Client: My target is a MazG-like family protein from Pasteurellaceae: MKELIKNIENWAEERNLIQGSAPQKQFIKLMEEFGELCAGISKNKNDMIIDSIGDCVVVFVILCKQTECSTHILKMAFDQAHYSVTKDNCDRICIRIAYALRGLSEIFMNSKFRDYDKKVFYSSIFEATYLLGLLSKDIDVCIEFCVKKAWNEIKDRKGKMINGVFVKEADL

The starting design is a 79-residue minibinder: SKEEKVRKKLKKLIKKMMEAVKNGESYSKVMDEIDKILEEEADLELQLKLGKKIFEFLRSGDDVDEEIEVLKEMLEIVS

Backbone model:
Amino acid sequence: MKELIKNIENWAEERNLIQGSAPQKQFIKLMEEFGELCAGISKNKNDMIIDSIGDCVVVFVILCKQTECSTHILKMAFDQAHYSVTKDNCDRICIRIAYALRGLSEIFMNSKFRDYDKKVFYSSIFEATYLLGLLSKDIDVCIEFCVKKAWNEIKDRKGKMINGVFVKEADL
Amino acid sequence: SKEEKVRKKLKKLIKKMMEAVKNGESYSKVMDEIDKILEEEADLELQLKLGKKIFEFLRSGDDVDEEIEVLKEMLEIVS
Repeated sequence: MKELIKNIENWAEERNLIQGSAPQKQFIKLMEEFGELCAGISKNKNDMIIDSIGDCVVVFVILCKQTECSTHILKMAFDQAHYSVTKDNCDRICIRIAYALRGLSEIFMNSKFRDYDKKVFYSSIFEATYLLGLLSKDIDVCIEFCVKKAWNEIKDRKGKMINGVFVKEADL
Repeated sequence: SKEEKVRKKLKKLIKKMMEAVKNGESYSKVMDEIDKILEEEADLELQLKLGKKIFEFLRSGDDVDEEIEVLKEMLEIVS
């Protein structure tokens, strides 16, 4: 997991996603991926759920780098979910994820990123990641597999940053 | 032992964090140091026990009394 996160960080830096973009743009991408997660649950499609979980975590890694926050919070959340005996249904998990992500929308409206905003960021990311971990267990998949699958899909993707959005080479 | 040295480092940092909270001062740098030691030097059992309390601390908002209570529980874990 630590190596996967490092690879994603380096990939994002090489494509100028950290300094050449903003958390607000990544938040929009996060909402897209969360919507696809909800669609996967609604349609009972595990492949969509797996892909969406991985894509959400990729966005969380990018957000951590953009806000100068540690990505170790993600590993801590993965471990808490892995060793948890807690069970909940998928619909309730999604509702709880939406509530956790509300914290991000609050802090990304602020003009400055204060210590309290960093605390809200970590709380939101930890809760959302923990819940994604529970969801992956519910469909008998470890969250590391979801992240590895997402990494394998993006690792050779080429392109450049245009107006704060990464445009893959095929669309240039 | 290695475990005793890690616990001693964490104990000092948690106390430093507690004083910062009591005084209304920034603790972000101290939290980063704690996180680094957990990632690089702590065993899985300690990571899980402290990780749960770190999450409780993060969820406490700006309630200083709750923050201090959780930090005291973290001290118990490493003592």

How does it sit?

Consultant: The structures here are modeled, so every effect on binding is a prediction, not a measurement. The binder mainly uses helices 2 and 3. On helix 3, Leu48, Ile54, Phe55 and Leu58 cover the target's Tyr83, Met76, Phe126 and Tyr122, respectively. On helix 2, Ser28 and Asp32 engage target Lys118, while Asp35 hydrogen-bonds to target Ser70 and His72.

Client: What does R59K do on helix 3?

Consultant: Predicted affinity is essentially unchanged, and the start remains the working design. Both side chains are positive, and either only grazes target Ser123.

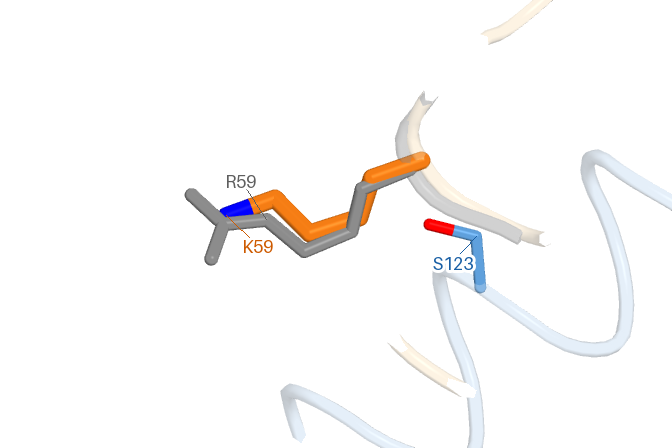
R59K beside target Ser123, with the old side chain gray, the new one orange and target residues blue. Each close-up shows one of several predicted models, with close polar atoms joined by dashes; the discussion ignores those that don't recur across predictions.

Client: And F55Q/F57A, on the same helix?

Consultant: The calculation strongly disfavors it. Gln55 still meets target Phe126 and hydrogen-bonds to Glu127, but Ala57 gives up the packing and backbone hydrogen bond with target Lys119. Lost aromatic surface is a plausible cause, though neither substitution is isolated.

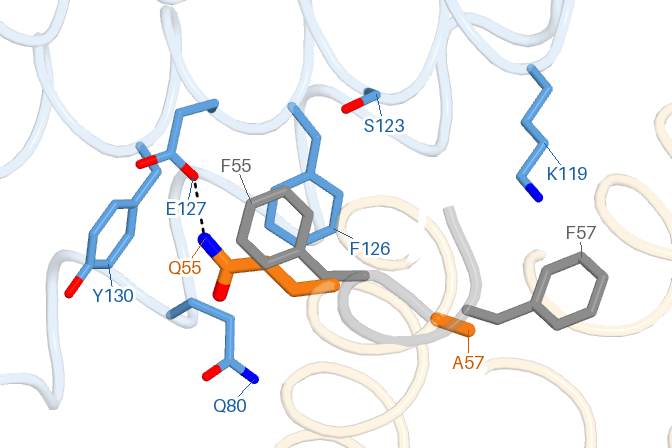
F55Q/F57A with target Lys119, Phe126 and Glu127.

Client: What about L48F?

Consultant: It is expected to reduce affinity. The ring keeps target Tyr83 and shifts its packing from Asp79 to Gln80. Meanwhile, binder Leu44 loses target Tyr83 and binder Ser28 loses target Lys118, which may explain the cost.

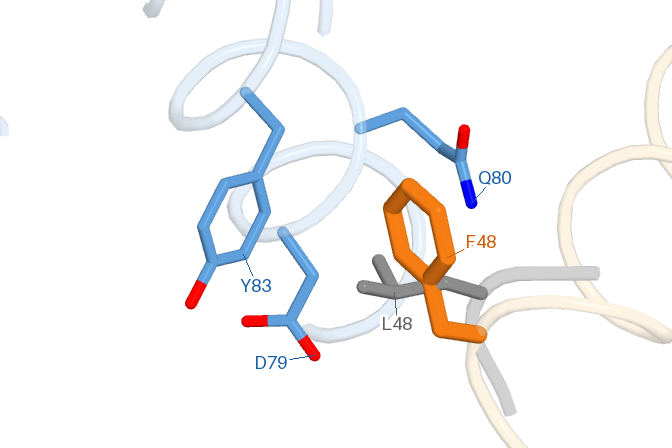
L48F among target Asp79, Gln80 and Tyr83.

Client: How does L38V fare on helix 2?

Consultant: It is disfavored by the calculation. Leucine skims target His72, and valine skims Met76. Binder Asp35 loses its hydrogen bonds to target Ser70 and His72, so the shorter, branched side chain may alter how the helix sits.

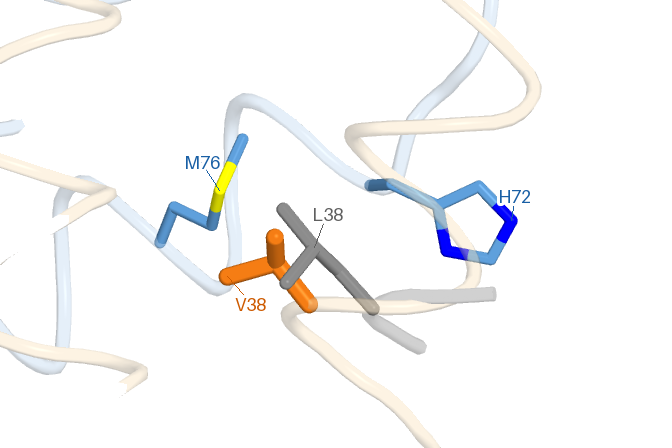
L38V near target His72 and Met76.

Client: What happens with Y27W/G51A/S60A?

Consultant: A large reduction in affinity is expected. Trp27, in a loop, gains packing against target Lys119, and Ala51, on helix 3, against target Met76. However, Ala60 lacks the hydroxyl that bonded to Lys119, and helix 2 loses its links to target Lys118. The blame cannot be divided.

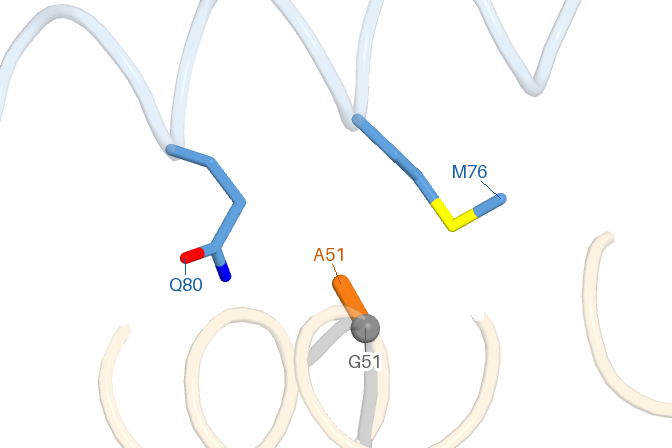
G51A with target Met76 and Gln80.

Client: And Q47R/F55Y/R59E, all on helix 3?

Consultant: The calculation disfavors this variant. Arg47 gains a salt bridge to target Asp79, while Tyr55 and Glu59 hydrogen-bond to target Glu127 and Ser123, respectively. But Arg47 approaches the target's positive Lys75, and bonds to target Lys118 and Ser70 disappear, perhaps outweighing the gains.

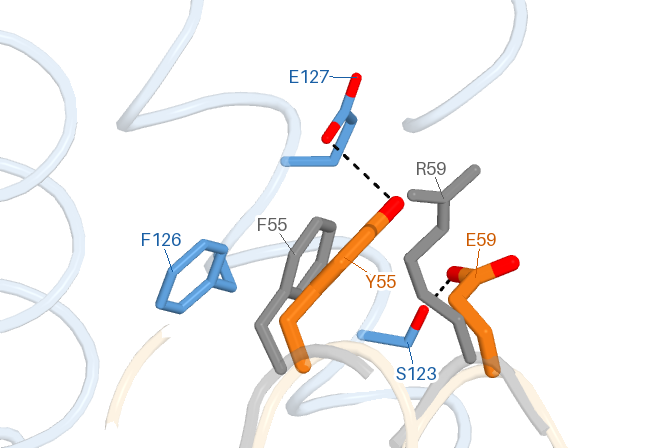
F55Y/R59E with target Ser123, Phe126 and Glu127.

Client: What does R59M do?

Consultant: It is expected to reduce affinity sharply. Like arginine, methionine hardly reaches the target, so local contacts explain little. Binder Ser28 and Asp32 do lose target Lys118. Since lysine is tolerated, positive charge at 59 may matter.

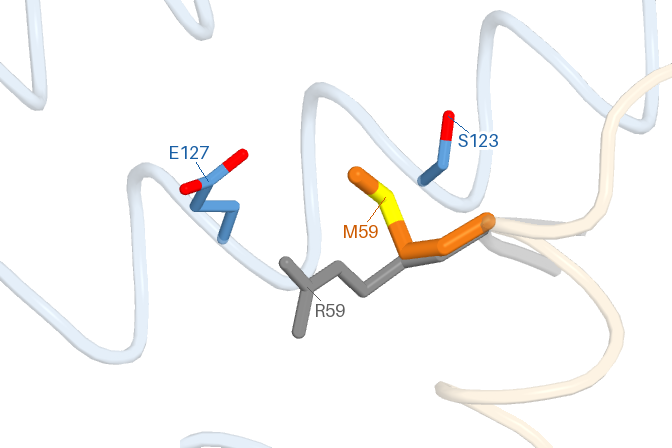
R59M near target Ser123 and Glu127.

Client: How about S28M/L48F?

Consultant: The calculation strongly favors the pair, which becomes the working design. Where Ser28 offered a hydrogen bond to target Lys118, Met28 lies against target Asp115, Lys118, Lys119 and Tyr122, with a backbone hydrogen bond to Asp115. Phe48 again meets target Gln80 and Tyr83. Because L48F alone is disfavored, the gain probably depends on methionine, whose flexible nonpolar chain suits lysine stems and an aromatic ring.

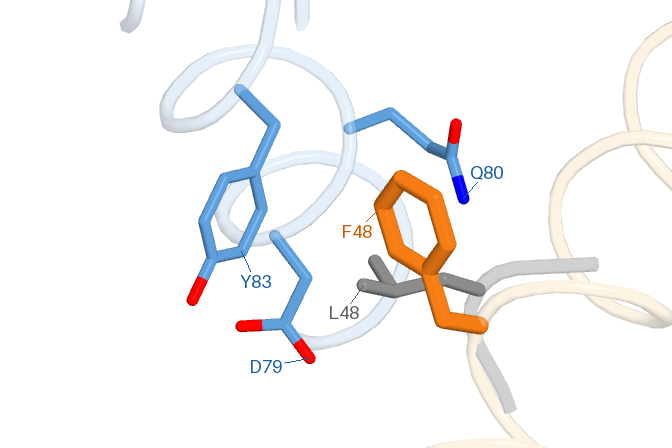
L48F with target Asp79, Gln80 and Tyr83.

Client: From there, what does D32E do on helix 2?

Consultant: It is strongly disfavored by the calculation. Glu32 keeps the salt bridge to target Lys118 and the hydrogen bond to Tyr122, and adds packing against that ring. Binder Ser26, Tyr27 and Phe55 each lose some packing, but the contacts do not clearly explain so large a penalty.

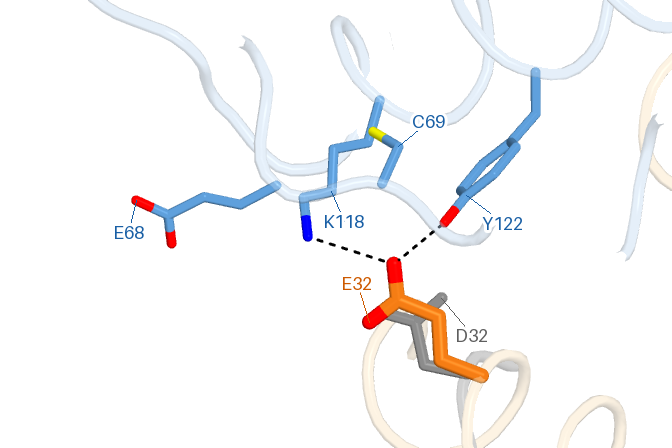
D32E with target Glu68, Lys118 and Tyr122.

Client: And F48M?

Consultant: Reduced affinity is expected, so Phe48 stays. Methionine retains target Gln80 and Tyr83 and adds Asp79, yet binder Phe55 loses target Tyr130 and binder Leu58 loses target Phe126. The rigid ring may seat helix 3 better.

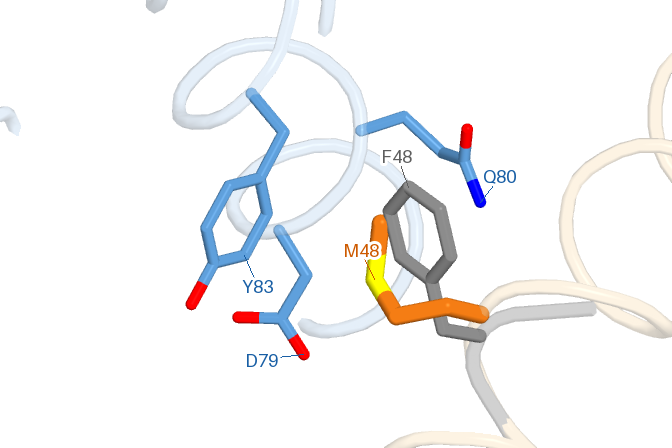
F48M beside target Asp79, Gln80 and Tyr83.

Client: What about M31F on helix 2?

Consultant: This substitution is expected to enhance affinity and joins the working design. Met31 has no lasting target contact, whereas Phe31 rests against target Tyr122. Nothing else shifts among the contacts, so ring-to-ring packing is the likely benefit.

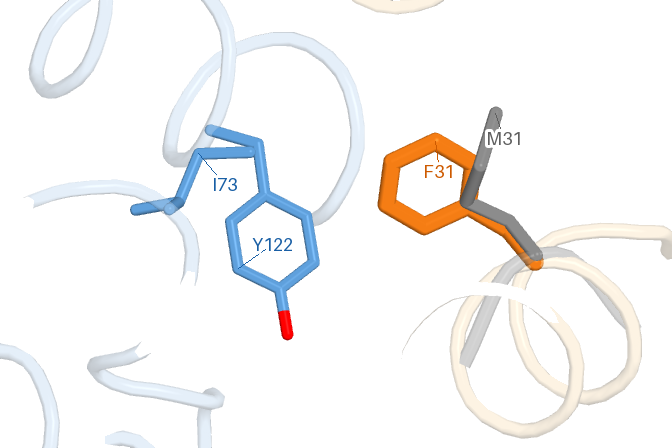
M31F with target Ile73 and Tyr122.

Client: How does M28L/E39W/F57L fare?

Consultant: The calculation heavily disfavors it. Trp39, on helix 2, extends that position's contact from target His72 to Lys2 and Lys75. But Leu28 loses target Tyr122 and the backbone bond to Asp115, and Leu57 lets go of target Lys119. Any of these substitutions could contribute.

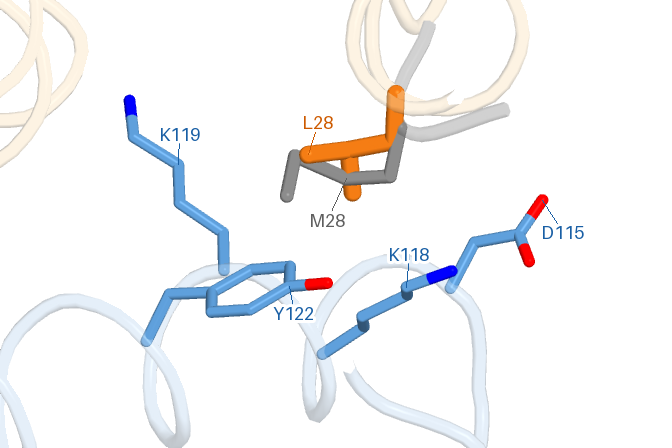
M28L among target Asp115, Lys118, Lys119 and Tyr122.

Client: And F31N/D35E?

Consultant: Expected affinity is greatly reduced. The small, polar Asn31 abandons target Tyr122, while Glu35 trades hydrogen bonds with target Ser70 and His72 for contact with Met76. Both changes look costly, though their effects are not separated.

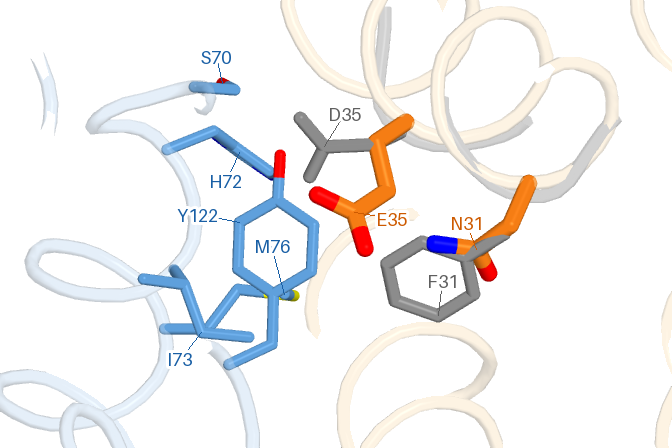
F31N/D35E with target Ser70, His72, Met76 and Tyr122.

Client: What happens with D32E/Q47E/F57W?

Consultant: It is favored by the calculation and becomes the working design. Gln47 only brushes the target, whereas Glu47 hydrogen-bonds to its His72 and forms a salt bridge with its Lys75, despite the nearby negative Asp79. Trp57 preserves the contacts with target Lys119, and Glu32 again adds packing against target Tyr122. D32E alone is strongly disfavored in an earlier design, so its companions or the presence of Phe31 may make the difference.

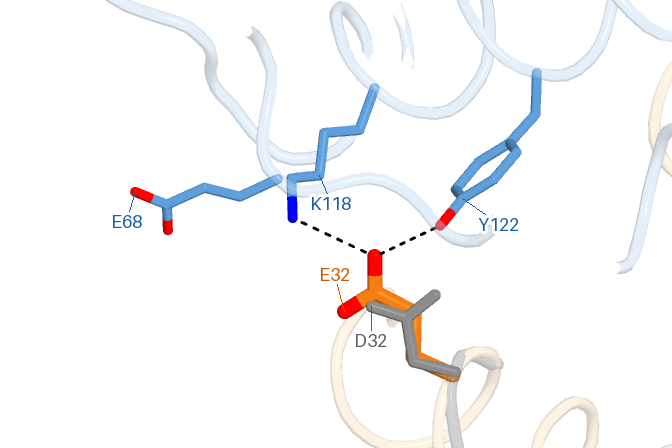
D32E near target Glu68, Lys118 and Tyr122.

Client: And F48L/F55W?

Consultant: The calculation is about neutral, so the working design stands. Leu48 gives up packing against target Gln80, while Trp55 keeps the same neighbors and adds a hydrogen bond to target Glu127. The effects may cancel, or both may be small.

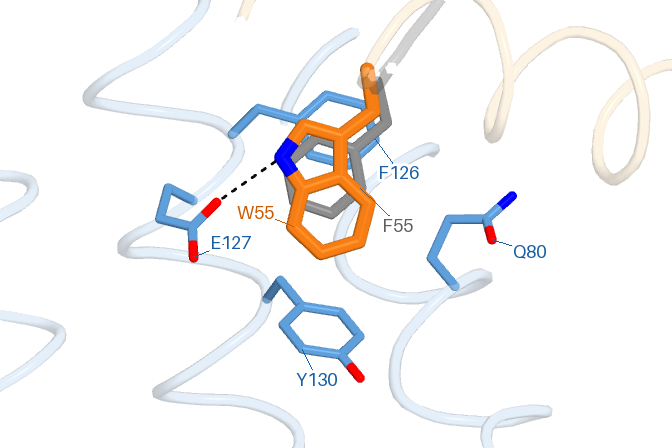
F55W with target Phe126, Glu127 and Tyr130.

Client: Which design is best overall?

Consultant: The one carrying S28M/M31F/D32E/Q47E/L48F/F57W, which the calculation strongly favors over the start: SKEEKVRKKLKKLIKKMMEAVKNGESYMKVFEEIDKILEEEADLELEFKLGKKIFEWLRSGDDVDEEIEVLKEMLEIVS

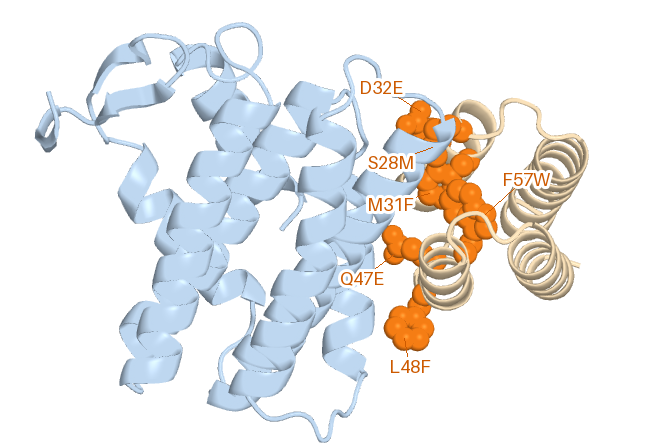
The final complex, with the target pale blue, the binder pale orange and side chains that differ from the start as orange spheres.

Client: What does this target want from a binder?

Consultant: The predictions favor nonpolar coverage around target Tyr122, with methionine at binder position 28 and phenylalanine at 31. Along helix 3, they favor aromatic residues at 55, against target Phe126, and at 57, against target Lys119, alongside the unchanged Ile54 and Leu58. Position 48 depends on context: phenylalanine is preferred to methionine, but not consistently to leucine.

Around that core, the favored design uses acidic side chains: Glu32 for target Lys118, Asp35 for target Ser70 and His72, Glu47 for target Lys75, and Glu67 for target Lys119, which also bonds to binder Ser60. Glu32, Glu47 and Trp57 are supported only as a set.

The predictions argue against removing the positive charge at binder position 59, shortening Leu38 to valine, and variants that strip the rings from 31, 55 or 57. They also suggest that a new contact may not pay if established ones are lost elsewhere.